# A minibinder for a bacterial DinB-like protein, variant by variant

Our target was a bacterial DinB-like domain-containing protein: MEPWLRPDDAEAADPTEYHFLDLFKSLEQAFYWLREHLEATPADALWWEPAPGIPSIGSRIHHVICSSERLATYAFSRNPDYEALAAEAQHDWTLPEPLPSKEDLLADLEALHEGIRQRLRLLAPDALYRQRYVGRRRIPVRRSTILHHIAEHAAYHAGQLILVLRLWQAHHPRRADA

Our starting design was a 77-residue minibinder: MAFLRKKAIRELKAFVKFYFDGDDSSSSDSSSTSFASSSIAKRFVKWILDIDEDDLDPSHKEFIKKFRKKLRLRLRR

Structure prediction before any mutation:
Amino acid sequence: MEPWLRPDDAEAADPTEYHFLDLFKSLEQAFYWLREHLEATPADALWWEPAPGIPSIGSRIHHVICSSERLATYAFSRNPDYEALAAEAQHDWTLPEPLPSKEDLLADLEALHEGIRQRLRLLAPDALYRQRYVGRRRIPVRRSTILHHIAEHAAYHAGQLILVLRLWQAHHPRRADA
Amino acid sequence: MAFLRKKAIRELKAFVKFYFDGDDSSSSDSSSTSFASSSIAKRFVKWILDIDEDDLDPSHKEFIKKFRKKLRLRLRR
Repeated sequence: MEPWLRPDDAEAADPTEYHFLDLFKSLEQAFYWLREHLEATPADALWWEPAPGIPSIGSRIHHVICSSERLATYAFSRNPDYEALAAEAQHDWTLPEPLPSKEDLLADLEALHEGIRQRLRLLAPDALYRQRYVGRRRIPVRRSTILHHIAEHAAYHAGQLILVLRLWQAHHPRRADA
Repeated sequence: MAFLRKKAIRELKAFVKFYFDGDDSSSSDSSSTSFASSSIAKRFVKWILDIDEDDLDPSHKEFIKKFRKKLRLRLRR
């Protein structure tokens, strides 16, 4: 069952907590899509590029992991190193050598997702809305806005990821058999 | 939201037991073998040390303070 359809906790009836629950579900759903689509990806499809300038499935997962870790740092870190984080952002699409396996990417994705869950669950209710700062310019942003952006950015790439997989299947019909 | 926060603190306590008892994660009630892996454990330690205590739910604050103190002492060796 997809995360957005799963029942809320029975103790979550208080309307003041609806935003937290919706945010939590949005994060769960986005990472569910990434995980499901990556798991469905054959190893020989992982680094396939459908055309010049269109990143592979593996590149998109790597980018989402790097970007989401950075966004989580902006959202949660007591003392972010804004210059270092901004410098790291220039390299999200730079792949590690050697290329990670599918299993490595799945493990990193799960570690990222679990780390976000734990930090979010430990927040005091009012802390969800505290102002944070993003980027070298230290643009003021509510923590909840950063967390919503993690979810929407992950979902954005999950949608592109499944499209790349379907294009790969169209070019490799005998391997698309399930 | 007390249930989700209670679940989070139970999972954190299980991690603390695993981390200070070595690499055996099989004692955790969660099926989070990925949670107990060395890579996840290192990332978890990093973010725990970096939490702003003023952001924490008051019911968890003292436990987190004690845990961070133990982590800092262990990492200084």

Let's begin with the site, which was mostly helical. The binder's first helix lay against target F20 and R121, its second ran past target A111, R119 and L122, and the following loop reached target R130 and R143. Every structure and binding outcome here was computed, and none was measured.

## 1. L to I at position 4

In the first helix, binder L4 rested against target F20. Carrying isoleucine there, the modelled complex appeared more stable than the starting design.

I4 kept F20 and added target F24 and R121, although binder E11 lost its salt bridge to R121. Moving the side chain's branch nearer the backbone probably improved the fit to this aromatic patch. This variant became the running best.

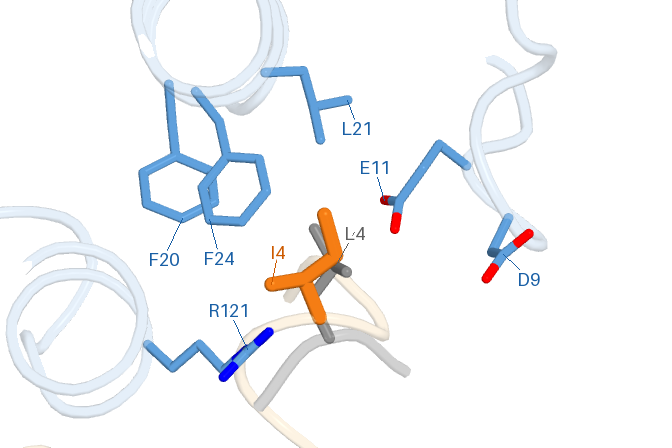
L to I at position 4, old side chain gray and new orange, with target D9, E11, F20, L21, F24 and R121 in blue. The close-ups each come from a single predicted structure, whose polar contacts are dashed; a bond that most other predictions lack is treated as absent in the text.

## 2. Y to R at position 19

Further along that helix, binder Y19 only grazed target E110 and A111. The arginine variant was predicted to be as good a binder as the running best.

R19 found no lasting partner, which suggested a peripheral position. The substitution was not kept.

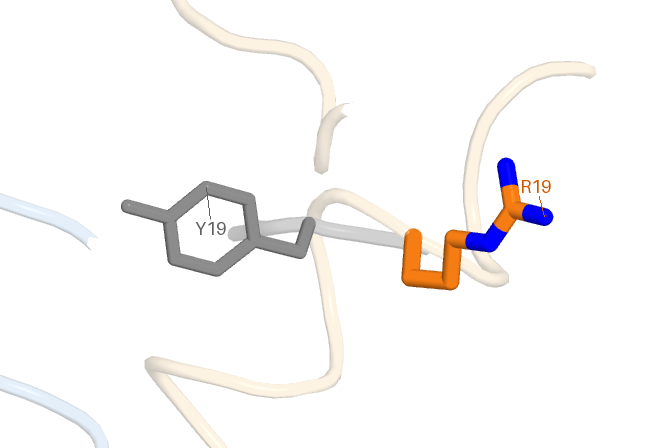
Y to R at position 19, with the old binder overlaid on the new pose and no target residue near enough to draw.

## 3. L to I at position 12, R to W at 43, D to Y at 57

Binder L12 touched target Q118, second-helix R43 lay against target E69, and loop residue D57 shared a backbone hydrogen bond with target L122. Set against the running best, this variant was a weaker binder in the prediction.

I12 met target L122, W43 just brushed target A111, and Y57 covered target L123 through P125. Removing a positive charge beside E69 may have hurt, but the three effects could not be separated.

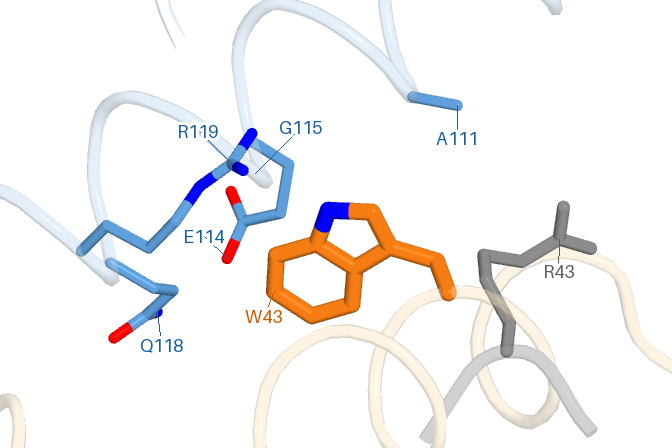
R to W at position 43, old binder overlaid on the new pose, near target A111, E114, G115, Q118 and R119.

## 4. R to G at position 43, D to E at 55

Binder R43 touched target E69, while loop residue D55 formed salt bridges with target R130 and R143. Carrying both substitutions, the computed complex appeared less stable than the running best.

The binder shifted, with G43 scarcely reaching the target and E55 keeping both bridges. Glycine may have loosened the helix, or the longer acid may have fitted poorly.

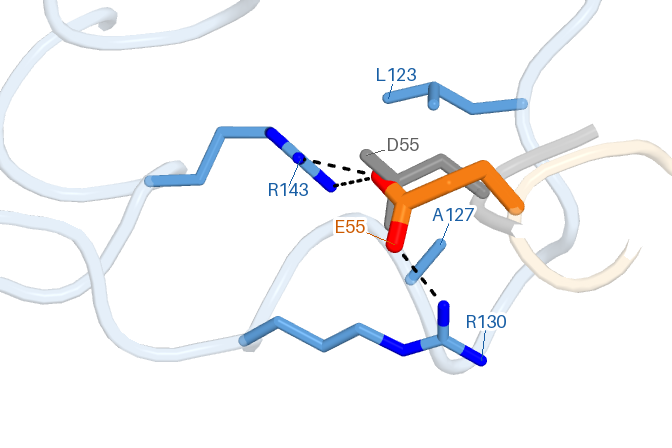
D to E at position 55, with target L123, A127, R130 and R143.

## 5. E to D at position 11, S to R at 39, W to Y at 47

Binder E11 sat by target E114 and R121. In the second helix, S39 skimmed target D108, and W47 covered target G115, Q118 and R119. This variant was predicted to bind about as well as the running best.

D11 formed a salt bridge with target R121, R39 paired with target D104 and D108, and Y47 hydrogen-bonded to target E69. Lost contacts with target L122 perhaps offset these gains.

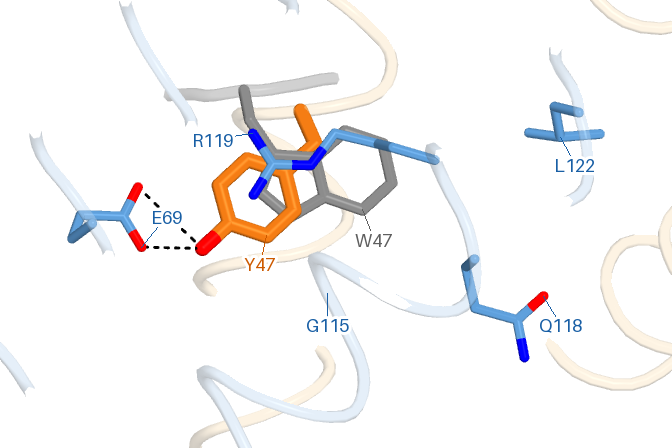
W to Y at position 47, with target E69, G115, Q118, R119 and L122.

## 6. S to R at position 39, W to Y at 47

Here binder E11 stayed, while S39, near target D108, and W47, against target G115, Q118 and R119, changed as before. Set against the running best, the variant was modelled as an equivalent binder.

R39 again paired with D108, and Y47 bonded to target E69. Exposed polar groups give up water to pair, which may explain why they added so little. The choice of acid at position 11 seemed unimportant here.

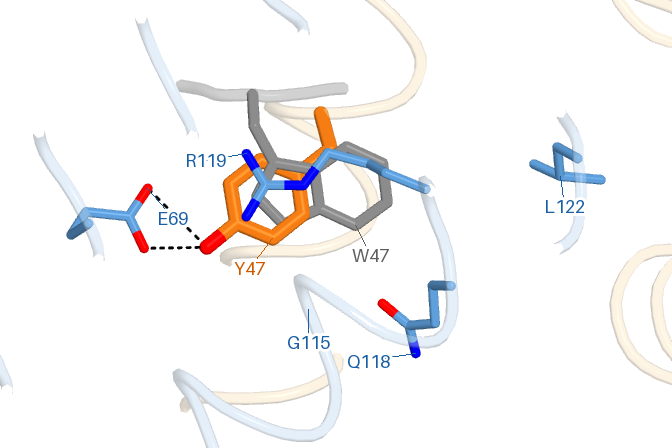
W to Y at position 47, beside target E69, G115, Q118, R119 and L122.

## 7. M to P at position 1, W to Y at 47, D to N at 52

Binder M1 grazed target E17, W47 lay across target G115, Q118 and R119, and loop residue D52 touched target R78. With these substitutions, the predicted complex appeared as stable as the running best.

The pose moved, placing Y47 against target F76 and R119, while P1 and N52 made only faint contact. Binder I40 gained partners as D50 lost them, possibly an even trade.

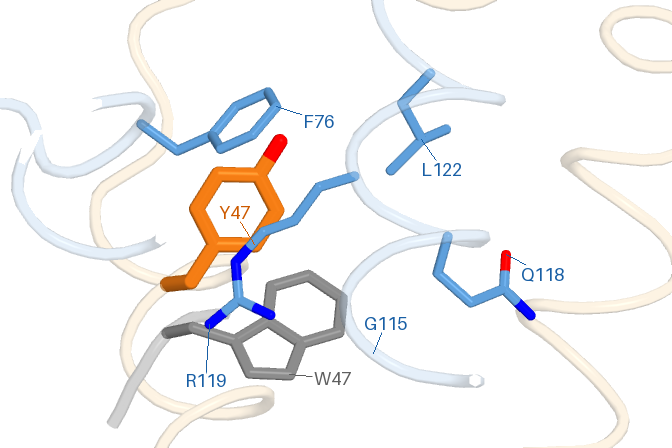
W to Y at position 47, with target F76, G115, Q118, R119 and L122.

## 8. I to F at position 4, E to P at 11

Binder I4 nestled against target F20, F24 and R121, and E11 contacted target Q118 and R121. The variant was computed to be as good a binder as the running best.

In a shifted pose, F4 met target F20, L21 and F24, and P11 touched R121. The patch apparently accepted a larger hydrophobic group, though proline, which disrupts helices, could have masked a benefit. I4 stayed.

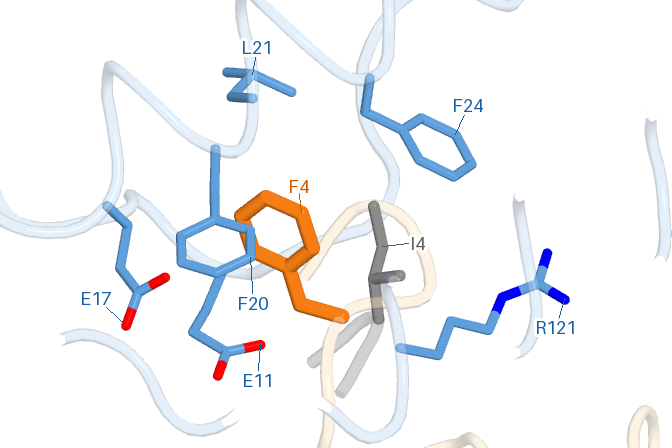
I to F at position 4, with target E17, F20, L21, F24 and R121.

## 9. S to K at position 32

Binder S32 lay in a loop without a regular target partner. Beside the running best, the lysine variant was predicted to be an equivalent binder.

K32 found no partner either, so its charge was probably too remote to matter.

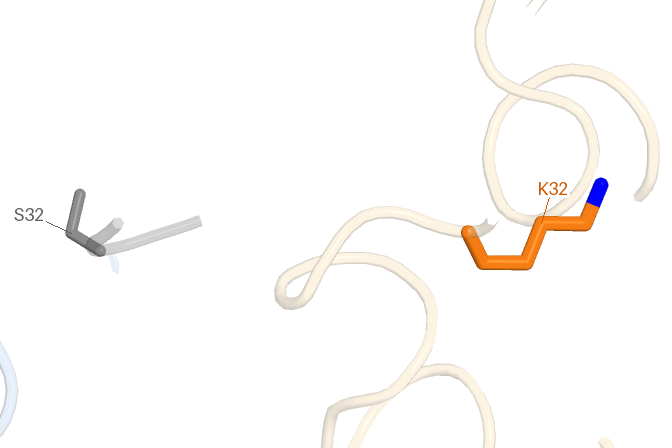
S to K at position 32, old binder overlaid on the new pose, with no target residue close enough to show.

## 10. R to Q at position 5, E to D at 11

In the first helix, binder R5 formed a salt bridge with target E17 and leaned on target F20, R121 and P125; binder E11 also touched R121. Carrying both substitutions, the modelled complex appeared less stable than the running best.

Q5 made only glancing contacts, while D11 paired with R121. Because D11 had been tolerated in variant 5, losing the arginine's charge and reach was the likelier cause, though it was not tested alone.

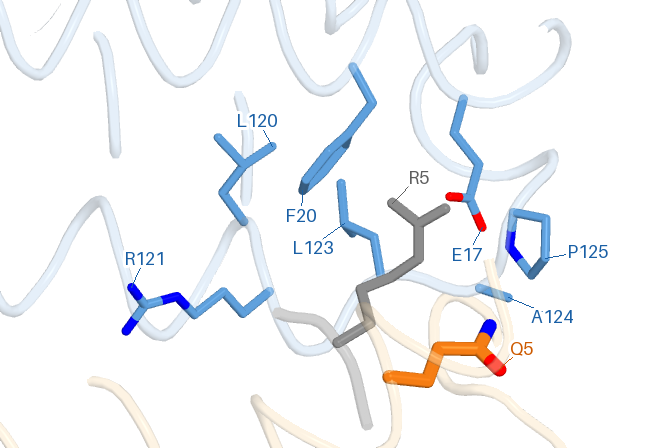
R to Q at position 5, with target E17, F20, R121, L123, A124 and P125.

## 11. L to I at position 12

Binder L12 rested on target Q118 and made a backbone hydrogen bond with it. With isoleucine as the only change, the variant was predicted to be a worse binder than the running best.

I12 touched target Q118 and L122, but that hydrogen bond disappeared, as did the one from binder D50 to target S77. Branching near the backbone may have disturbed how this helix sat. Notice that the same swap had helped at position 4.

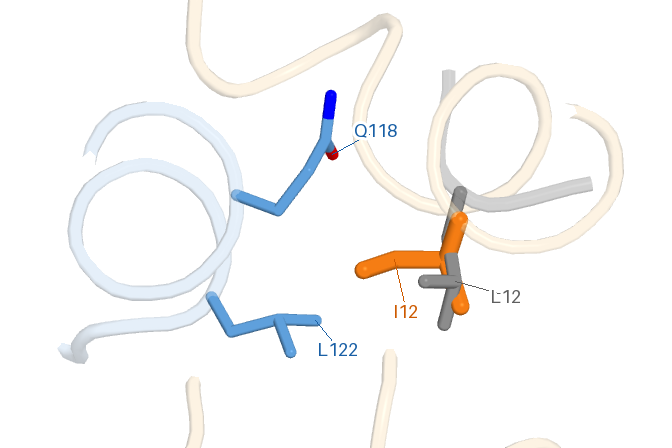
L to I at position 12, with target Q118 and L122.

## 12. K to R at position 7, E to D at 11, S to A at 32

Binder K7 and S32 had no consistent target contacts, while binder E11 touched target R121 near the like-charged target E114. Set against the running best, this variant was an equivalent binder by computation.

R7 brushed R121, D11 formed a salt bridge with it, and A32 stayed clear. Once again, an added charge pair seemed to bring little.

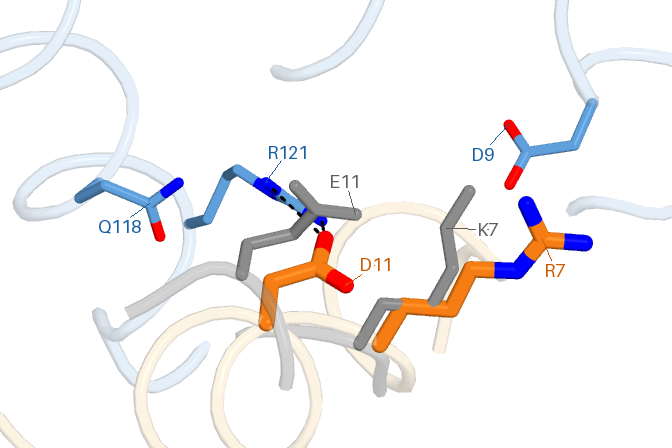
E to D at position 11 and K to R at 7, with target D9, Q118 and R121.

## 13. F to M at position 3, D to Y at 54

Binder F3 lightly touched target D9 and E11, and loop residue D54 made a backbone hydrogen bond with target R130. With both replaced, the computed complex appeared as stable as the running best.

M3 remained marginal, and Y54 kept the bond while leaning on R130. That bond probably depended little on the binder's side chain.

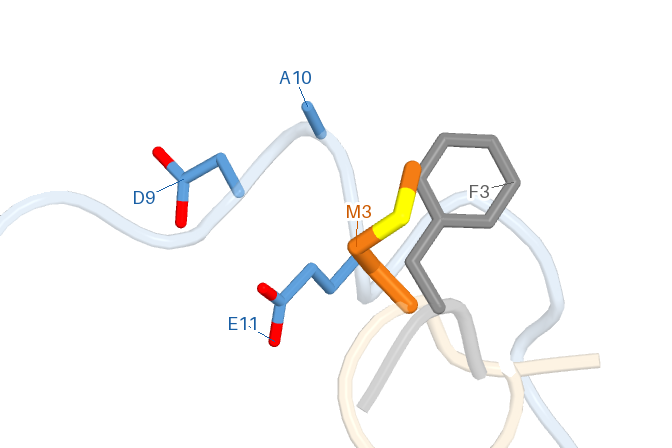
F to M at position 3, with target D9, A10 and E11.

## 14. F to P at position 35, S to R at 39, D to V at 57

Binder F35, at the start of the second helix, touched target D104; S39 skimmed target D108; and D57 bonded through its backbone to target L122. This variant was predicted to be a better binder than the running best.

P35 lost contact, R39 only grazed target C66 and E69, and V57 settled on target A124. Meanwhile, binder S34 and S37 gained hydrogen bonds to D108. Proline may have repositioned the start of the helix, or valine may have suited its nonpolar neighbour, but no substitution was isolated. All three were carried forward.

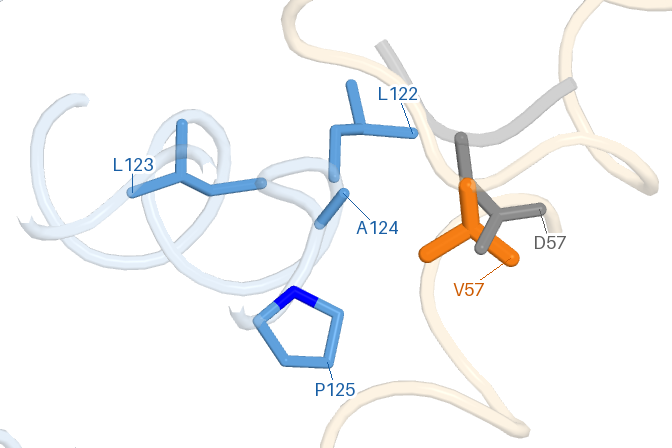
D to V at position 57, with target L122, L123, A124 and P125.

## 15. K to N at position 7, D to G at 29, R to L at 39

Binder K7 and loop residue D29 lacked steady partners, and R39 hovered by target C66 and E69. Against the new running best, the variant was modelled as an equivalent binder.

N7 and G29 stayed unengaged, and L39 just reached target E88. This suggested that a positive charge at position 39 was not essential. The running best stood.

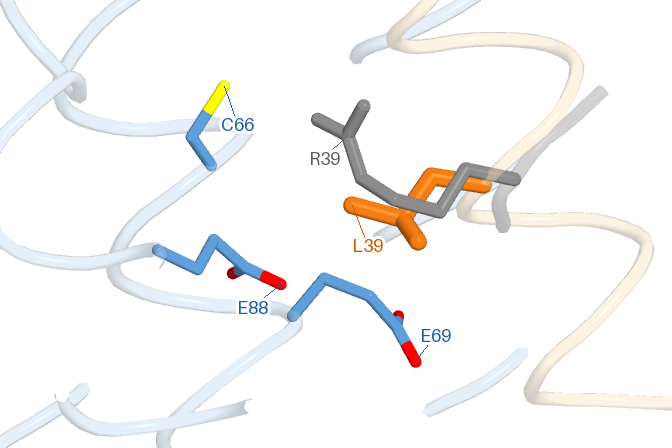
R to L at position 39, with target C66, E69 and E88.

## 16. F to E at position 3, W to Y at 47

Binder F3 now had no stable contact, while W47 lay against target F76, R119 and L122. Carrying both substitutions, the predicted complex appeared more stable than the running best.

E3 touched target D9, Y47 retained F76 and R119, and binder D52 gained contact with target R78. These contacts did not readily explain the gain, especially as E3 and D9 were both acidic. Tyrosine had brought no clear benefit in earlier combinations, but its surroundings had changed, so neither substitution could take sole credit. Both were kept.

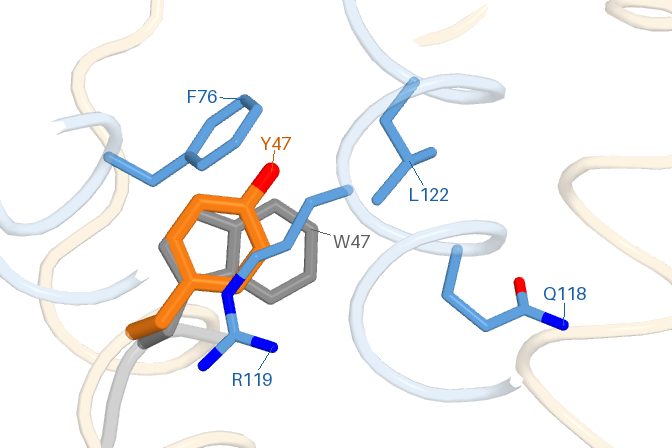
W to Y at position 47, with target F76, Q118, R119 and L122.

## 17. S to T at position 34, D to E at 55

Binder S34 touched target D104 and hydrogen-bonded to target D108. Binder D55 bridged target R130 and R143 while contacting target L123, A124 and A127. The variant was computed to be a worse binder than the running best.

T34 preserved its contacts, and E55 kept both bridges but left L123. Each side chain had grown by one carbon, and either might have upset a close fit.

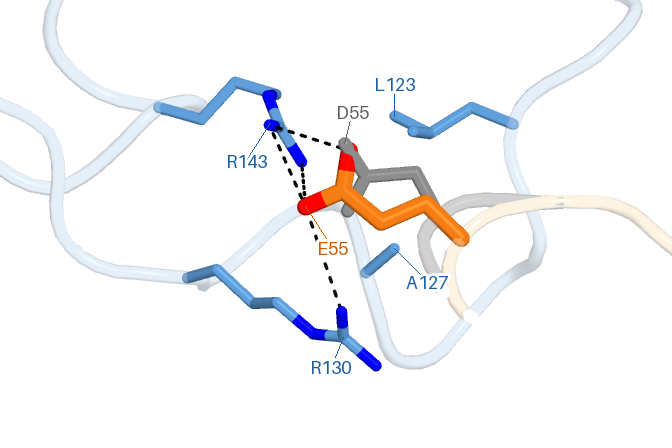
D to E at position 55, beside target L123, A127, R130 and R143.

## 18. D to E at position 55

This time only binder D55 changed, at its seat among target L123, A124, A127, R130 and R143. Set against the running best, the glutamate variant was predicted to be a weaker binder.

E55 retained the salt bridges and the backbone bond to A124, yet lost L123. Binder A8 also parted from target L122, and binder D52 from target R78. With charge unchanged, the extra length probably nudged the binder out of place.

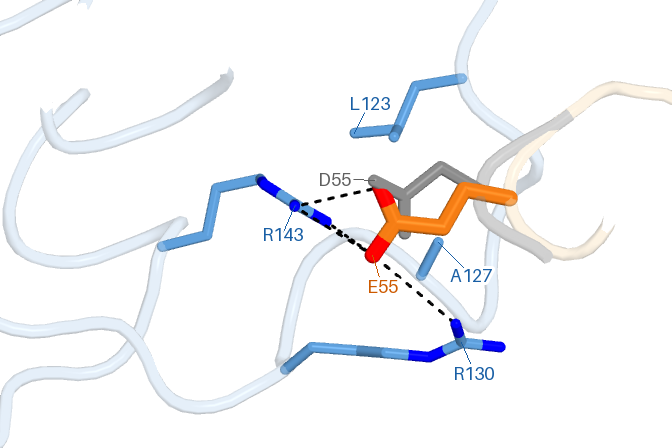
D to E at position 55, among target L123, A127, R130 and R143.

## What this target wanted

The best design overall was variant 16: MAEIRKKAIRELKAFVKFYFDGDDSSSSDSSSTSPASSRIAKRFVKYILDIDEDDLVPSHKEFIKKFRKKLRLRLRR

It carried F to E at position 3, L to I at 4, F to P at 35, S to R at 39, W to Y at 47 and D to V at 57. It was predicted to bind far better than the start, with a confidently modelled interface.

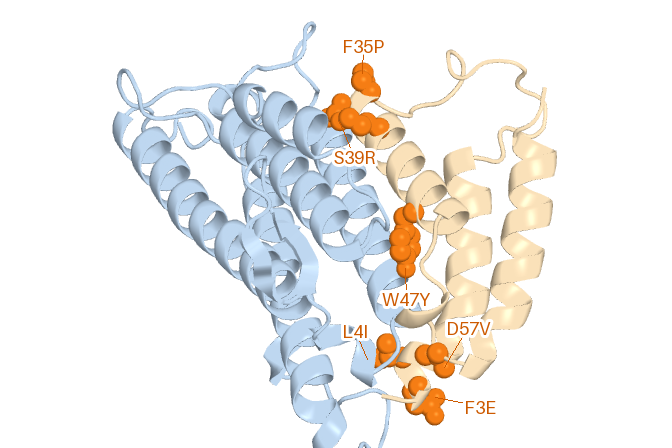
The whole final complex, target pale blue and binder pale orange, with side chains that differ from the start as orange spheres.

So what did the predictions favor? In the binder's first helix, they favored a hydrophobic side chain at position 4, isoleucine over leucine, against target F20 and F24. They preferred leucine at 12, and probably arginine at 5 to pair with target E17.

Around the second helix, the favored design offered the hydroxyls of S34 and S37 to target D108, nonpolar I40 to target A111 and L112, and aromatic F44 and Y47 to the surface around target R119. Binder R43 faced target E69 and E88. In the following loop, the predictions favored the short acid D55 against target R130 and R143. Binder P35, R39 and V57 were supported only as a group, as were E3 and Y47.

The predictions argued against isoleucine at 12 and glutamate at 55 and, less certainly, against removing the arginines at 5 and 43. Extra salt bridges often brought no predicted gain, whereas small differences in branching and length mattered where the binder already met the target closely.